Q: A lysine on one of the target's strands meets two acidic antibody side chains at once. The target is a CS domain-containing protein from Sauria, possibly just one domain of it, and the binder is an antibody Fv.

Target sequence: SSQVVITVYAKTPLPELSSVKANRTTVDVHIVFEGDKVFQAELELWGVINVQKSAVSLLPSKVEITLQKAPPLTWARLEHPQTEKDSSSDHSVY

Starting Fv: VH: QVQLKESGPDLVQPSQTLSLTCTVSGFSVTRYDIHWVRQPPGKGLEWVGTLLFSGRAHYNSALKSRLSISRDTSKNQVFLKLSSLETEDTAMYYCTREKSGLNFISELDYWGQGTSVTVSS VL: DIQMTQTTSSLSASLGDRVTFSCRASQDIGKFLNWYQQKPDGTVKLLIFYASKLQSGVPSRFSGSGSGTDYSLTIANLEQEDFATYFCQQDYDYPWTFGSGTKLEIK

Predicted starting complex, target first:
């Protein structure tokens, strides 16, 4: 696939208080949702993405972050080795 | 009202460590990324590094071996430490806030007034 | 590293003039291009972000355009407060980099 999808399962995400920022090799996620709850993750990506073609979608029960891979090559995993993953979401969808 | 203010010594010697503080008000350092940017006399702006709202830092590769950026969330402060100072580190140092949203677009929307640092023997 | 080139180091203009500043990136940066104003006292202010979006509180005589590698800032109807130095900056990839700046001087 040419894309990687990161899904954050969160009820009633609050767009005004939430942010997703990225560059070619990193994604920083800060999602505020119902009950003042917060999901935070910093990801150093395995490969390179095209940020301009990437997108974020808010849904009632989740946030979907769609990353467009710059070369559309399969990644061995979401993140580089030695990066500790602390996300509570499904992070490997190709 | 969003404000950032840099503080620290205005004169330091080569080989010493520069320690600067960015004190912010009107927002939390746990919600916004803070950048350090410097400008040597008569030259352009140079990005020094970023402290992400998670607490992790990204550093300019040219400075990475000498650079540490950290914070104290209870005091709403961000710190810059630059070791093994050289005269080329003489510059105006700014801290600035990054505003980001859910569209991957970011901007450095508020800047401190800057603090002048001279590295001289 | 992505280099940002502002080939013109200074421009001279009169009150009421229209001026255009140019900025070129060493690669496609996808409109991740910002413009800043630096006054002679060193204060820095964001004017334009994402190539063309006007920051809140910035007068509408400022505008930005461009895509790919070539970007422009235009100031219409120059006022005295506009005589300053203007920097472009990319936030497409680390390290974030600035152009060398173009100083706008009164003719």
């Amino acid at each position: 696939s040419s894309q990687v999808v990161i899904t954050v399962y969160a009820k009633t995400p609050l767009p005004e208080l939430s942010s997703v920022k990225a560059n070619r090799t990193t994604v920083d996620v800060h999602i505020v949702f119902e009950g003042d709850k917060v999901f935070q993750a910093e990801l150093e990506l395995w490969g390179v993405i095209n940020v301009q073609k990437s997108a974020v979608s808010l849904l009632p029960s989740k946030v979907e972050i769609t990353l467009q891979k710059a070369p559309p090559l399969t990644w061995a995993r979401l993140e580089h080795p030695q990066t500790e993953k602390d996300s509570s979401s499904d992070h490997s969808v190709y | 009202q969003v404000q950032l203010k840099e503080s620290g010594p205005d004169l330091v010697q080569p080989s010493q460590t520069l320690s600067l503080t960015c004190t912010v008000s009107g927002f939390s350092v746990t919600r916004y990324d803070i950048h350090w940017v410097r400008q040597p006399p008569g030259k352009g702006l140079e990005w020094v590094g970023t402290l992400l709202f998670s607490g992790r830092a990204h550093y300019n590769s040219a400075l990475k071996s000498r650079l540490s950026i950290s914070r104290d969330t209870s005091k709403n402060q961000v710190f810059l430490k630059l070791s093994s100072l050289e005269t080329e580190d003489t510059a105006m140092y700014y801290c600035t806030r990054e505003k980001s949203g859910l569209n991957f677009i970011s901007e450095l929307d508020y800047w401190g007034q800057g603090t002048s640092v001279t590295v001289s023997s | 590293d992505i280099q940002m080139t502002q080939t013109t180091s200074s421009l001279s203009a009169s009150l009421g003039d229209r001026v255009t500043f140019s900025c070129r990136a060493s690669q496609d940066i996808g409109k991740f291009l910002n413009w800043y104003q630096q006054k002679p006292d060193g204060t820095v202010k964001l004017l334009i972000f994402y190539a063309s979006k006007l920051q809140s509180g910035v007068p509408s005589r400022f505008s930005g355009s461009g895509s790919g590698t070539d970007y422009s800032l235009t100031i219409a109807n120059l006022e005295q407060e506009d005589f300053a130095t203007y920097f472009c900056q990319q936030d497409y990839d680390y390290p974030w980099t600035f152009g060398s700046g173009t100083k706008l001087e009164i003719k």

How do they fit together?

A: That lysine, K21, forms salt bridges with VH D33 and VH E98. VH L102 and VH F104, in CDR-H3, lie against largely nonpolar patches nearby. Each chain is numbered sequentially, and residues without a VH or VL label are the target's. All structures and outcomes here come from computation, not measurement.

Q: Taking the starting Fv as the incumbent, the best design so far, does VH F53Y give better predicted affinity?

A: No, about equal, so the incumbent stays. This CDR-H2 ring still rests on H30, and its new hydroxyl hydrogen-bonds to S19. The bond may only repay the cost of taking both groups out of water.

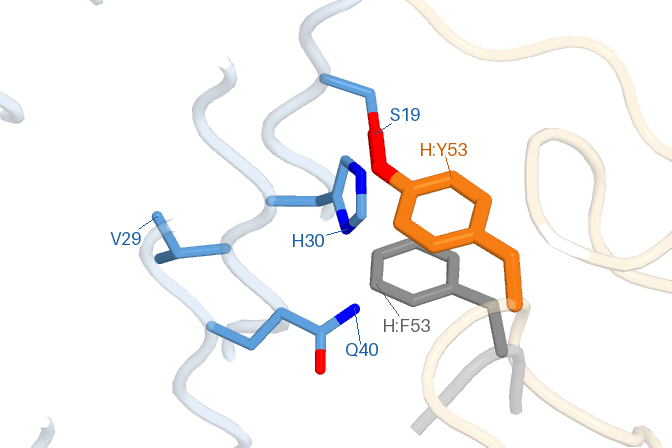
VH F53Y is shown near S19, H30 and Q40, with the old side chain gray, the new one orange and target residues blue. Dashes in these pictures mark polar contacts in a single prediction; some don't hold up in repeat predictions, and the text doesn't count them.

Q: Can VH R31F, VH L52V and VH F104V together be regarded as beneficial?

A: No, they are predicted to be detrimental, and the mutant has no reliable placement. VH R31 originally bonds to the L17 backbone, VH L52 only grazes the target, and VH F104 covers a broad patch including V20, V51 and V56. Valine would probably underfill that patch, but the three edits cannot be separated.

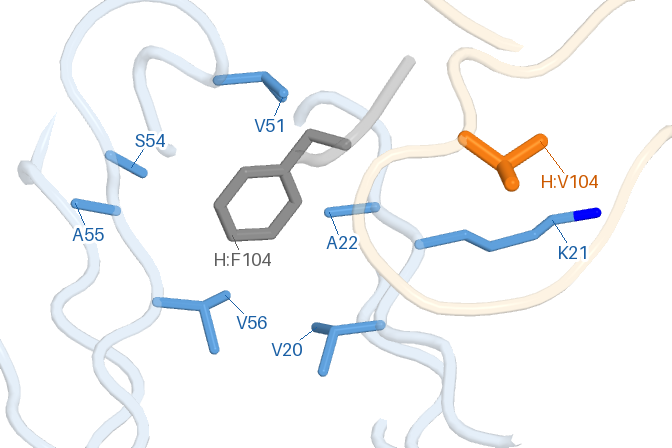
VH F104V, laid onto the earlier design's pose, is shown with V20, A22, V51 and V56.

Q: Does VH L102F make the binder stickier?

A: No, less sticky in the model. The leucine nestles among P15, S18, S19, V56 and L58. A rigid ring may be awkward there in this version of the Fv, though the mutant's pose is too uncertain to tell.

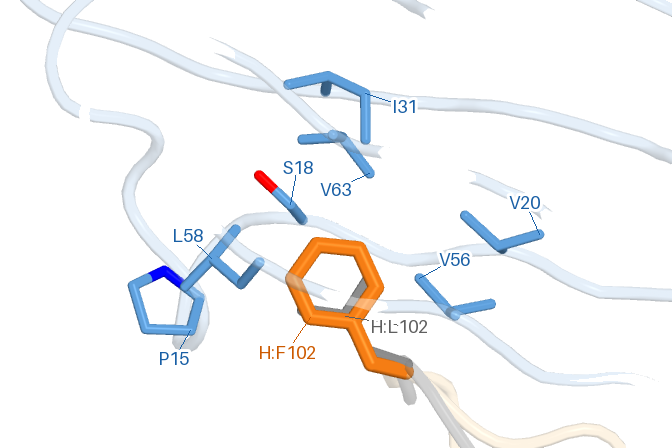
VH L102F is shown with P15, S18, V56 and L58.

Q: Is the mutant with VH L52H, VH H58N and VL F32N an improvement?

A: No, it's a predicted step backward, with no dependable docking. The original VH residues both skim E42, while VL F32 leans on V51. Asparagine would give up that nonpolar contact, which is one possible cause among three.

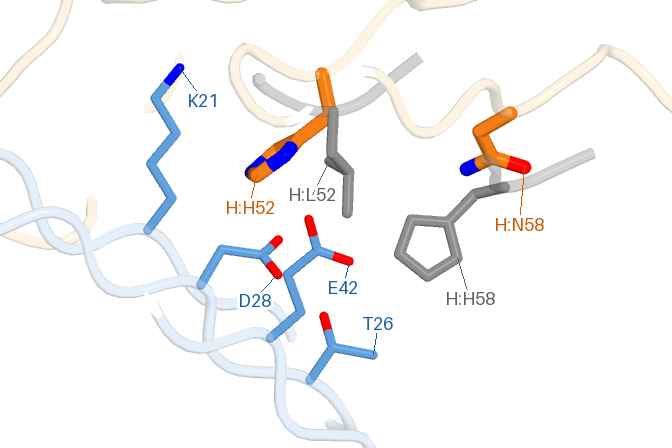
VH L52H and VH H58N are shown with K21, T26, D28 and E42.

Q: Does VH S100F give better affinity than the incumbent has?

A: No, poorer predicted affinity. The small CDR-H3 serine just brushes S19 and K21. Phenylalanine might crowd this polar spot, but the model settles on no arrangement that could confirm it.

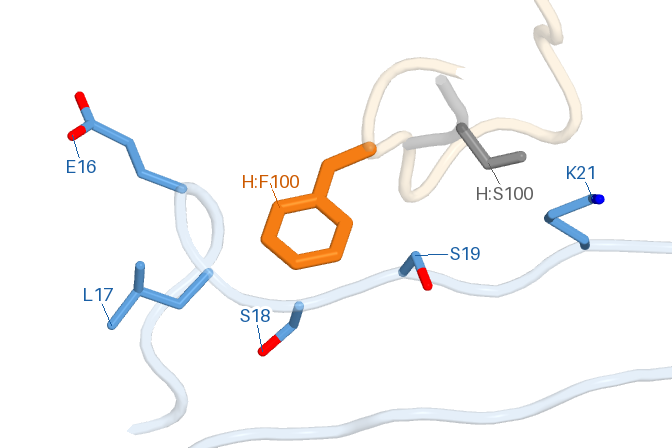
VH S100F is shown with L17, S18, S19 and K21.

Q: Is VH F53K beneficial for engaging the target?

A: Yes, the predicted benefit is large, and this mutant becomes the incumbent. Lysine keeps the phenylalanine's contact with H30 and adds a hydrogen bond to S19, while VH R31 stops resting on L17. Tyrosine makes the same two contacts without a gain, so they don't explain the jump.

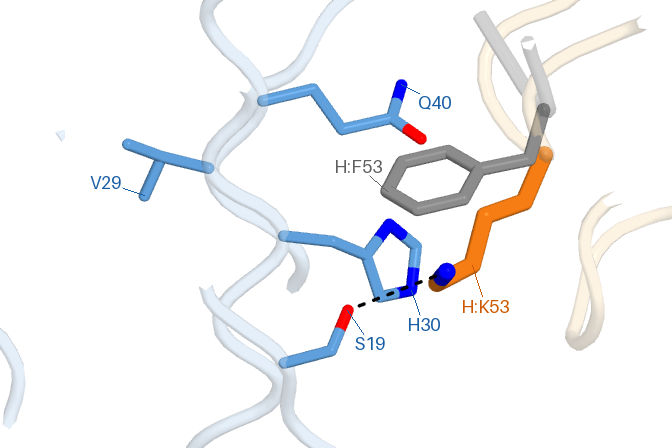
VH F53K is shown with S19, H30 and Q40.

Q: Do VH K53F, VH L102F and VL Y94F make it stickier?

A: No, it is predicted to be far less sticky, and its position is unresolved. Phenylalanine at VH 53 cannot make the S19 bond, VH 102 gains bulk beside V56 and L58, and VL 94, which touches N23 in the incumbent, loses its hydroxyl. Undoing the lysine gain probably contributes, as may the VH 102 ring.

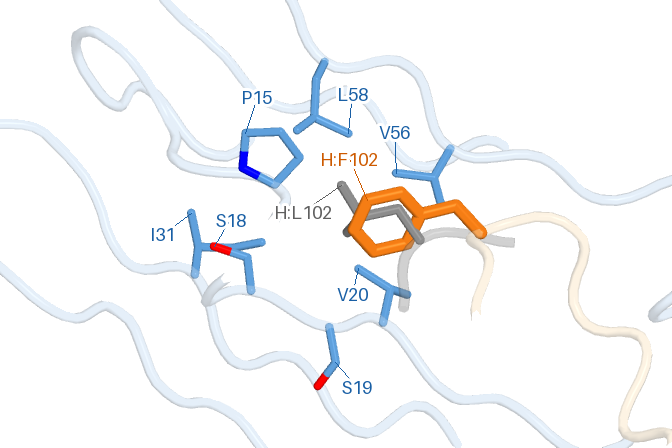
VH L102F is shown with P15, S19, V20, V56 and L58.

Q: Does VH D33R improve on the incumbent?

A: No, it's a step backward in the prediction. This CDR-H1 charge reversal trades the salt bridge with K21 for one with D28, the arginine lying along K21. The Fv shifts, and VH K99 and VH I105 gain backbone hydrogen bonds with K21. However, the incumbent's contacts from VH L52 and VH H58 to D28, and from VH S100 to K21, disappear. Here the losses seem to outweigh the gains.

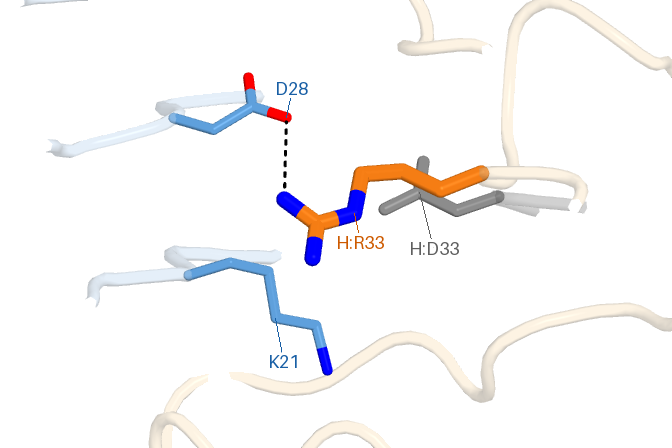
VH D33R is shown with K21 and D28.

Q: Do VH D33Q, VH S54L and VL Y92E give better affinity?

A: No, much poorer computed affinity. Glutamine gives up the K21 salt bridge and hardly reaches D28. Leucine replaces the serine's hydrogen bond to E42 with a backbone one and lies across Q40, A41 and E42. Glutamate touches R24, as the tyrosine does. The pose moves, and VH R56 gains a salt bridge with E44. Leaving VH 33 without a charged partner may matter, but no edit is isolated.

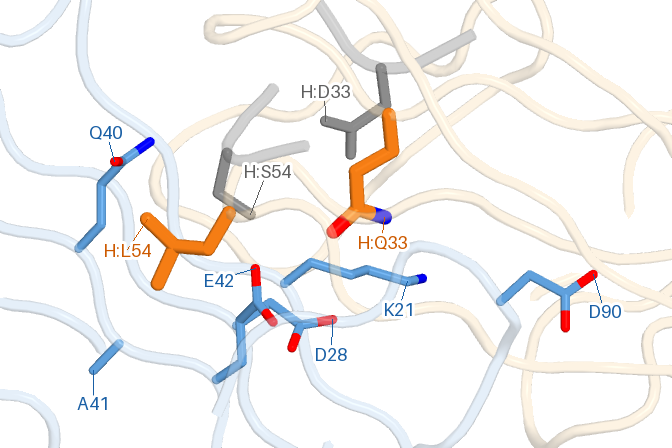
VH S54L and VH D33Q are shown with K21, D28, Q40 and E42.

Q: Can VH I105T be considered beneficial?

A: No, it is modelled as detrimental. The isoleucine has no lasting target contact, whereas the threonine makes a backbone hydrogen bond with K21, as VH K99 now does too. But the VH D33 salt bridge with K21 and the VH H58 bond to D28 are lost. The isoleucine may help indirectly by shaping CDR-H3.

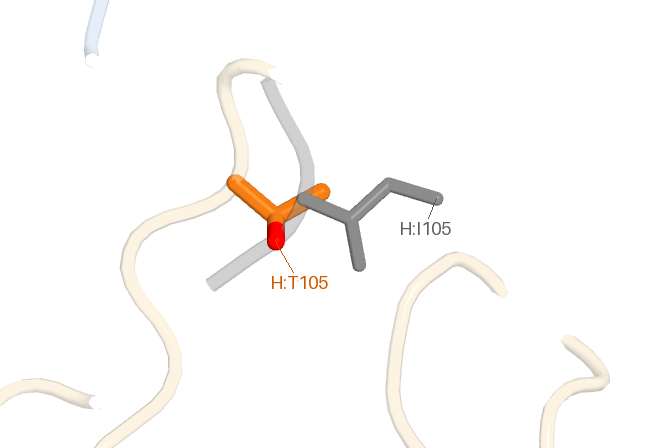
VH I105T is shown, with no target residue close enough to be drawn.

Q: Do VH D33R, VH K53Y and VH L102F make the binder stickier?

A: Yes, stickier by prediction, and this mutant takes over as incumbent with all three edits. Arginine again swaps the K21 salt bridge for one with D28. Tyrosine keeps the lysine's S19 bond and H30 contact and spreads onto D28 and Q40. Phenylalanine retains the leucine's partners and adds V20. The Fv repositions, gaining backbone bonds from VH K99 to K21 and VH G101 to S19, though the VH H58 bond to D28 goes.

None of these residues helps when introduced singly into earlier designs. They may suit the shifted pose together, so no one edit earns the credit.

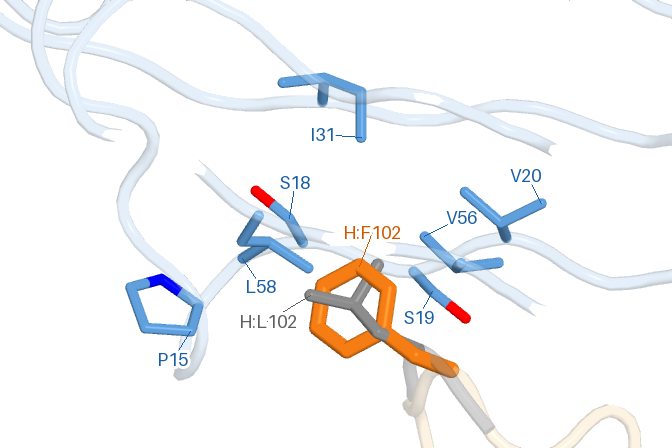
VH L102F is shown with P15, S18, S19, V20, V56 and L58.

Q: Is the VH F104Y mutant an improvement?

A: No, it's a large predicted step backward. The ring keeps K21, A22, V51, S54 and V56 but loses V20 and A55. Elsewhere, VH R31 leaves V32 and VL Y50 gains a bond to Q52. The hydroxyl finds no hydrogen-bond partner on the target, which suggests that this snug, mostly nonpolar site accommodates it poorly.

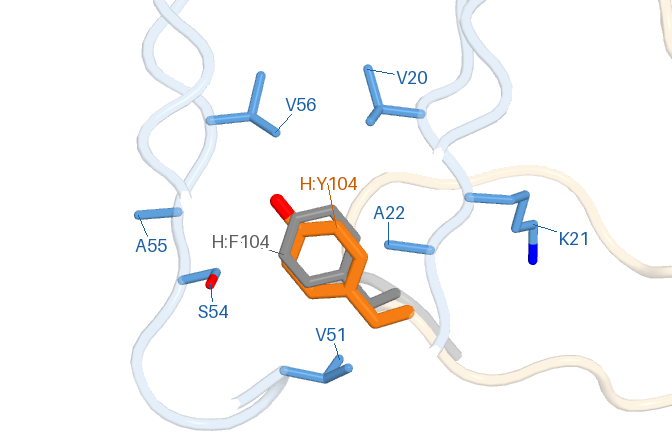
VH F104Y is shown with V20, A22, V51, A55 and V56.

Q: Do VH R31S, VH F104P and VL F32Y give better affinity than the incumbent has?

A: No, far poorer modelled affinity. Serine loses the arginine's contact with V32 and only grazes S19. Proline makes a backbone bond with A22 but covers just A22 and V51 of the phenylalanine's patch. The VL tyrosine bonds to the V51 backbone but no longer rests on Q52. As the Fv shifts, the VH E98 salt bridge with K21 breaks. Losing the VH 104 ring is a likely contributor, though not an isolated one.

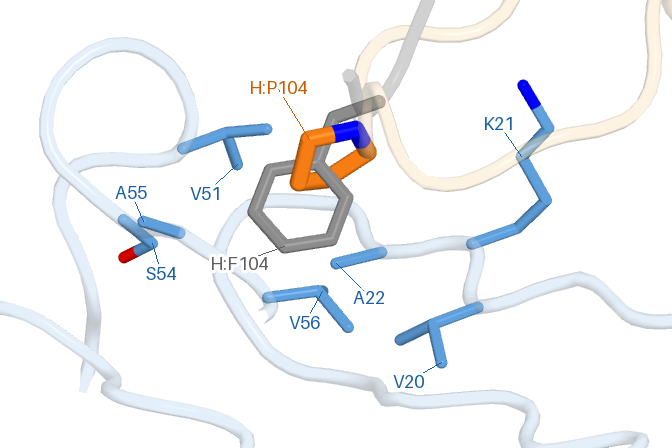
VH F104P is shown with V20, A22, V51 and V56.

Q: Is VH N103D beneficial?

A: No, it is predicted to be inconsequential, and the incumbent stands. The pose shifts, but neither asparagine nor aspartate holds a consistent target contact, so the added charge presumably has little to act on.

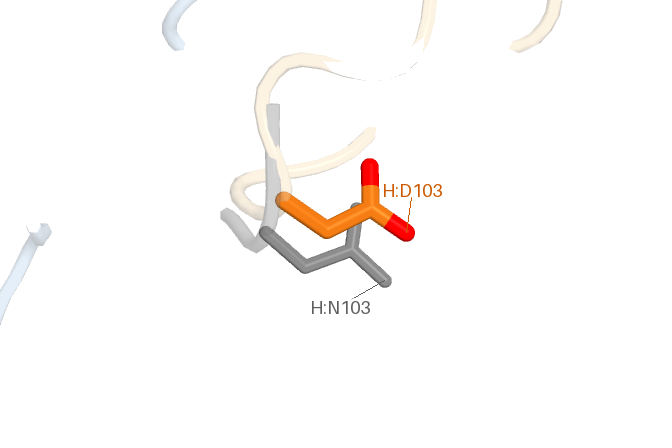
VH N103D is shown without target residues, as none is close enough to be drawn.

Q: Do VH L52E, VH E98G and VL Y50R make it stickier?

A: No, much less sticky in the prediction, with no trustworthy pose. The edits put an acid where leucine skims the acidic D28 and E42, remove the VH E98 salt bridge with K21, and add a charge where tyrosine brushes Q52. Repulsion and the missing bridge are both plausible causes.

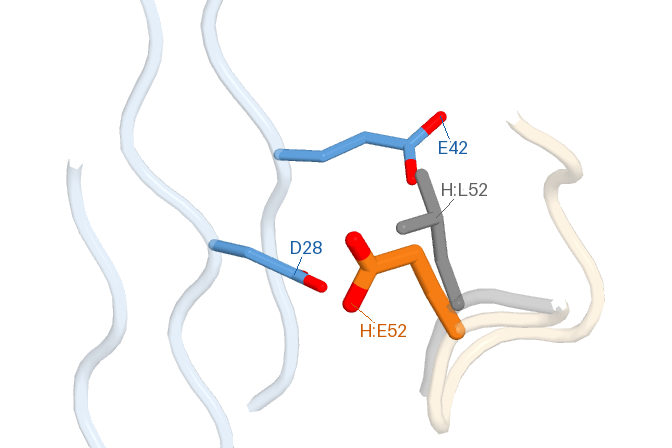
VH L52E, laid onto the earlier design's pose, is shown with D28 and E42.

Q: Is VH G101S an improvement over the incumbent?

A: No, it's a computed step backward. Serine keeps the glycine's backbone bonds with S19 and V20 and adds a hydrogen bond to K21, but VH Y53 loses its packing against S19. Even a small side chain may strain a loop running this close to the target's strand.

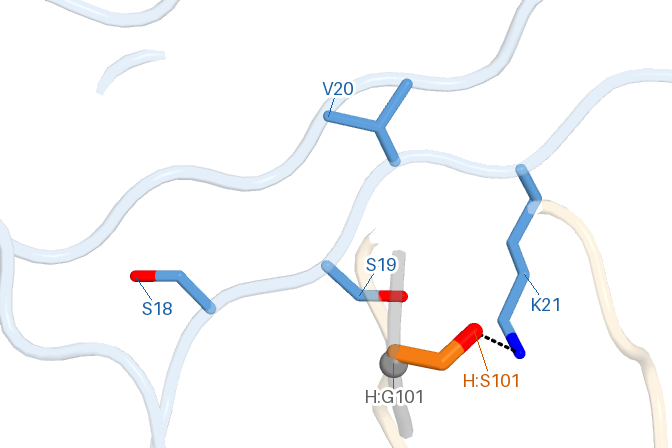
VH G101S is shown with S18, S19, V20 and K21.

Q: Which design comes out best overall?

A: The one differing from the start by VH D33R, VH F53Y and VH L102F. It is predicted to bind far better than the starting Fv, with moderate confidence in the modelled interface.

Final Fv: VH: QVQLKESGPDLVQPSQTLSLTCTVSGFSVTRYRIHWVRQPPGKGLEWVGTLLYSGRAHYNSALKSRLSISRDTSKNQVFLKLSSLETEDTAMYYCTREKSGFNFISELDYWGQGTSVTVSS VL: DIQMTQTTSSLSASLGDRVTFSCRASQDIGKFLNWYQQKPDGTVKLLIFYASKLQSGVPSRFSGSGSGTDYSLTIANLEQEDFATYFCQQDYDYPWTFGSGTKLEIK

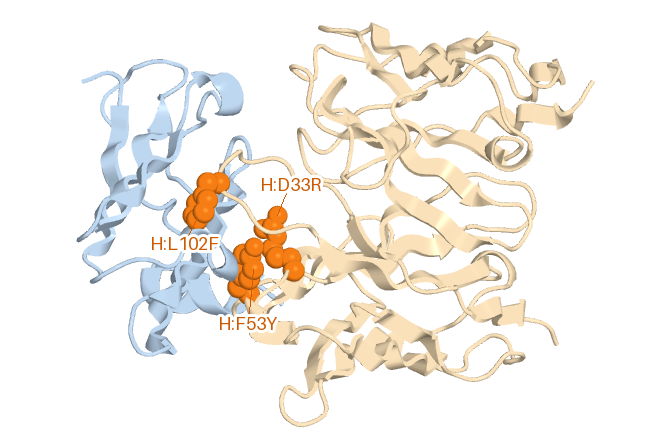
The whole final complex is shown, with the target pale blue, the binder pale orange and side chains that differ from the start as orange spheres.

Q: What does this target want from a binder?

A: The predictions favor a CDR-H3 that follows the S19 to K21 strand through backbone hydrogen bonds, with glycine at VH 101. They favor phenylalanine at VH 104 against V20, V51 and V56, and a large nonpolar side chain at VH 102 against P15, V56 and L58.

Around that core, the best model pairs VH E98 with K21, VH R33 with D28, VH R56 with E42 and VL D93 with R24, although the last two pairs are untested. VH Y53 bonds to S19 while covering H30, and VL F32 rests on V51. The arginine at VH 33, tyrosine at VH 53 and phenylalanine at VH 102 are favored only as a set. With the original residues at the other two positions, lysine does best at VH 53.

The predictions discourage a hydroxyl on the VH 104 ring, phenylalanine at VH 100, serine at VH 101 and threonine at VH 105. Less certainly, they argue against shrinking VH 104 or removing the charge at VH 33 or VH 98. An extra hydrogen bond is not enough when it comes at the expense of existing packing or salt bridges.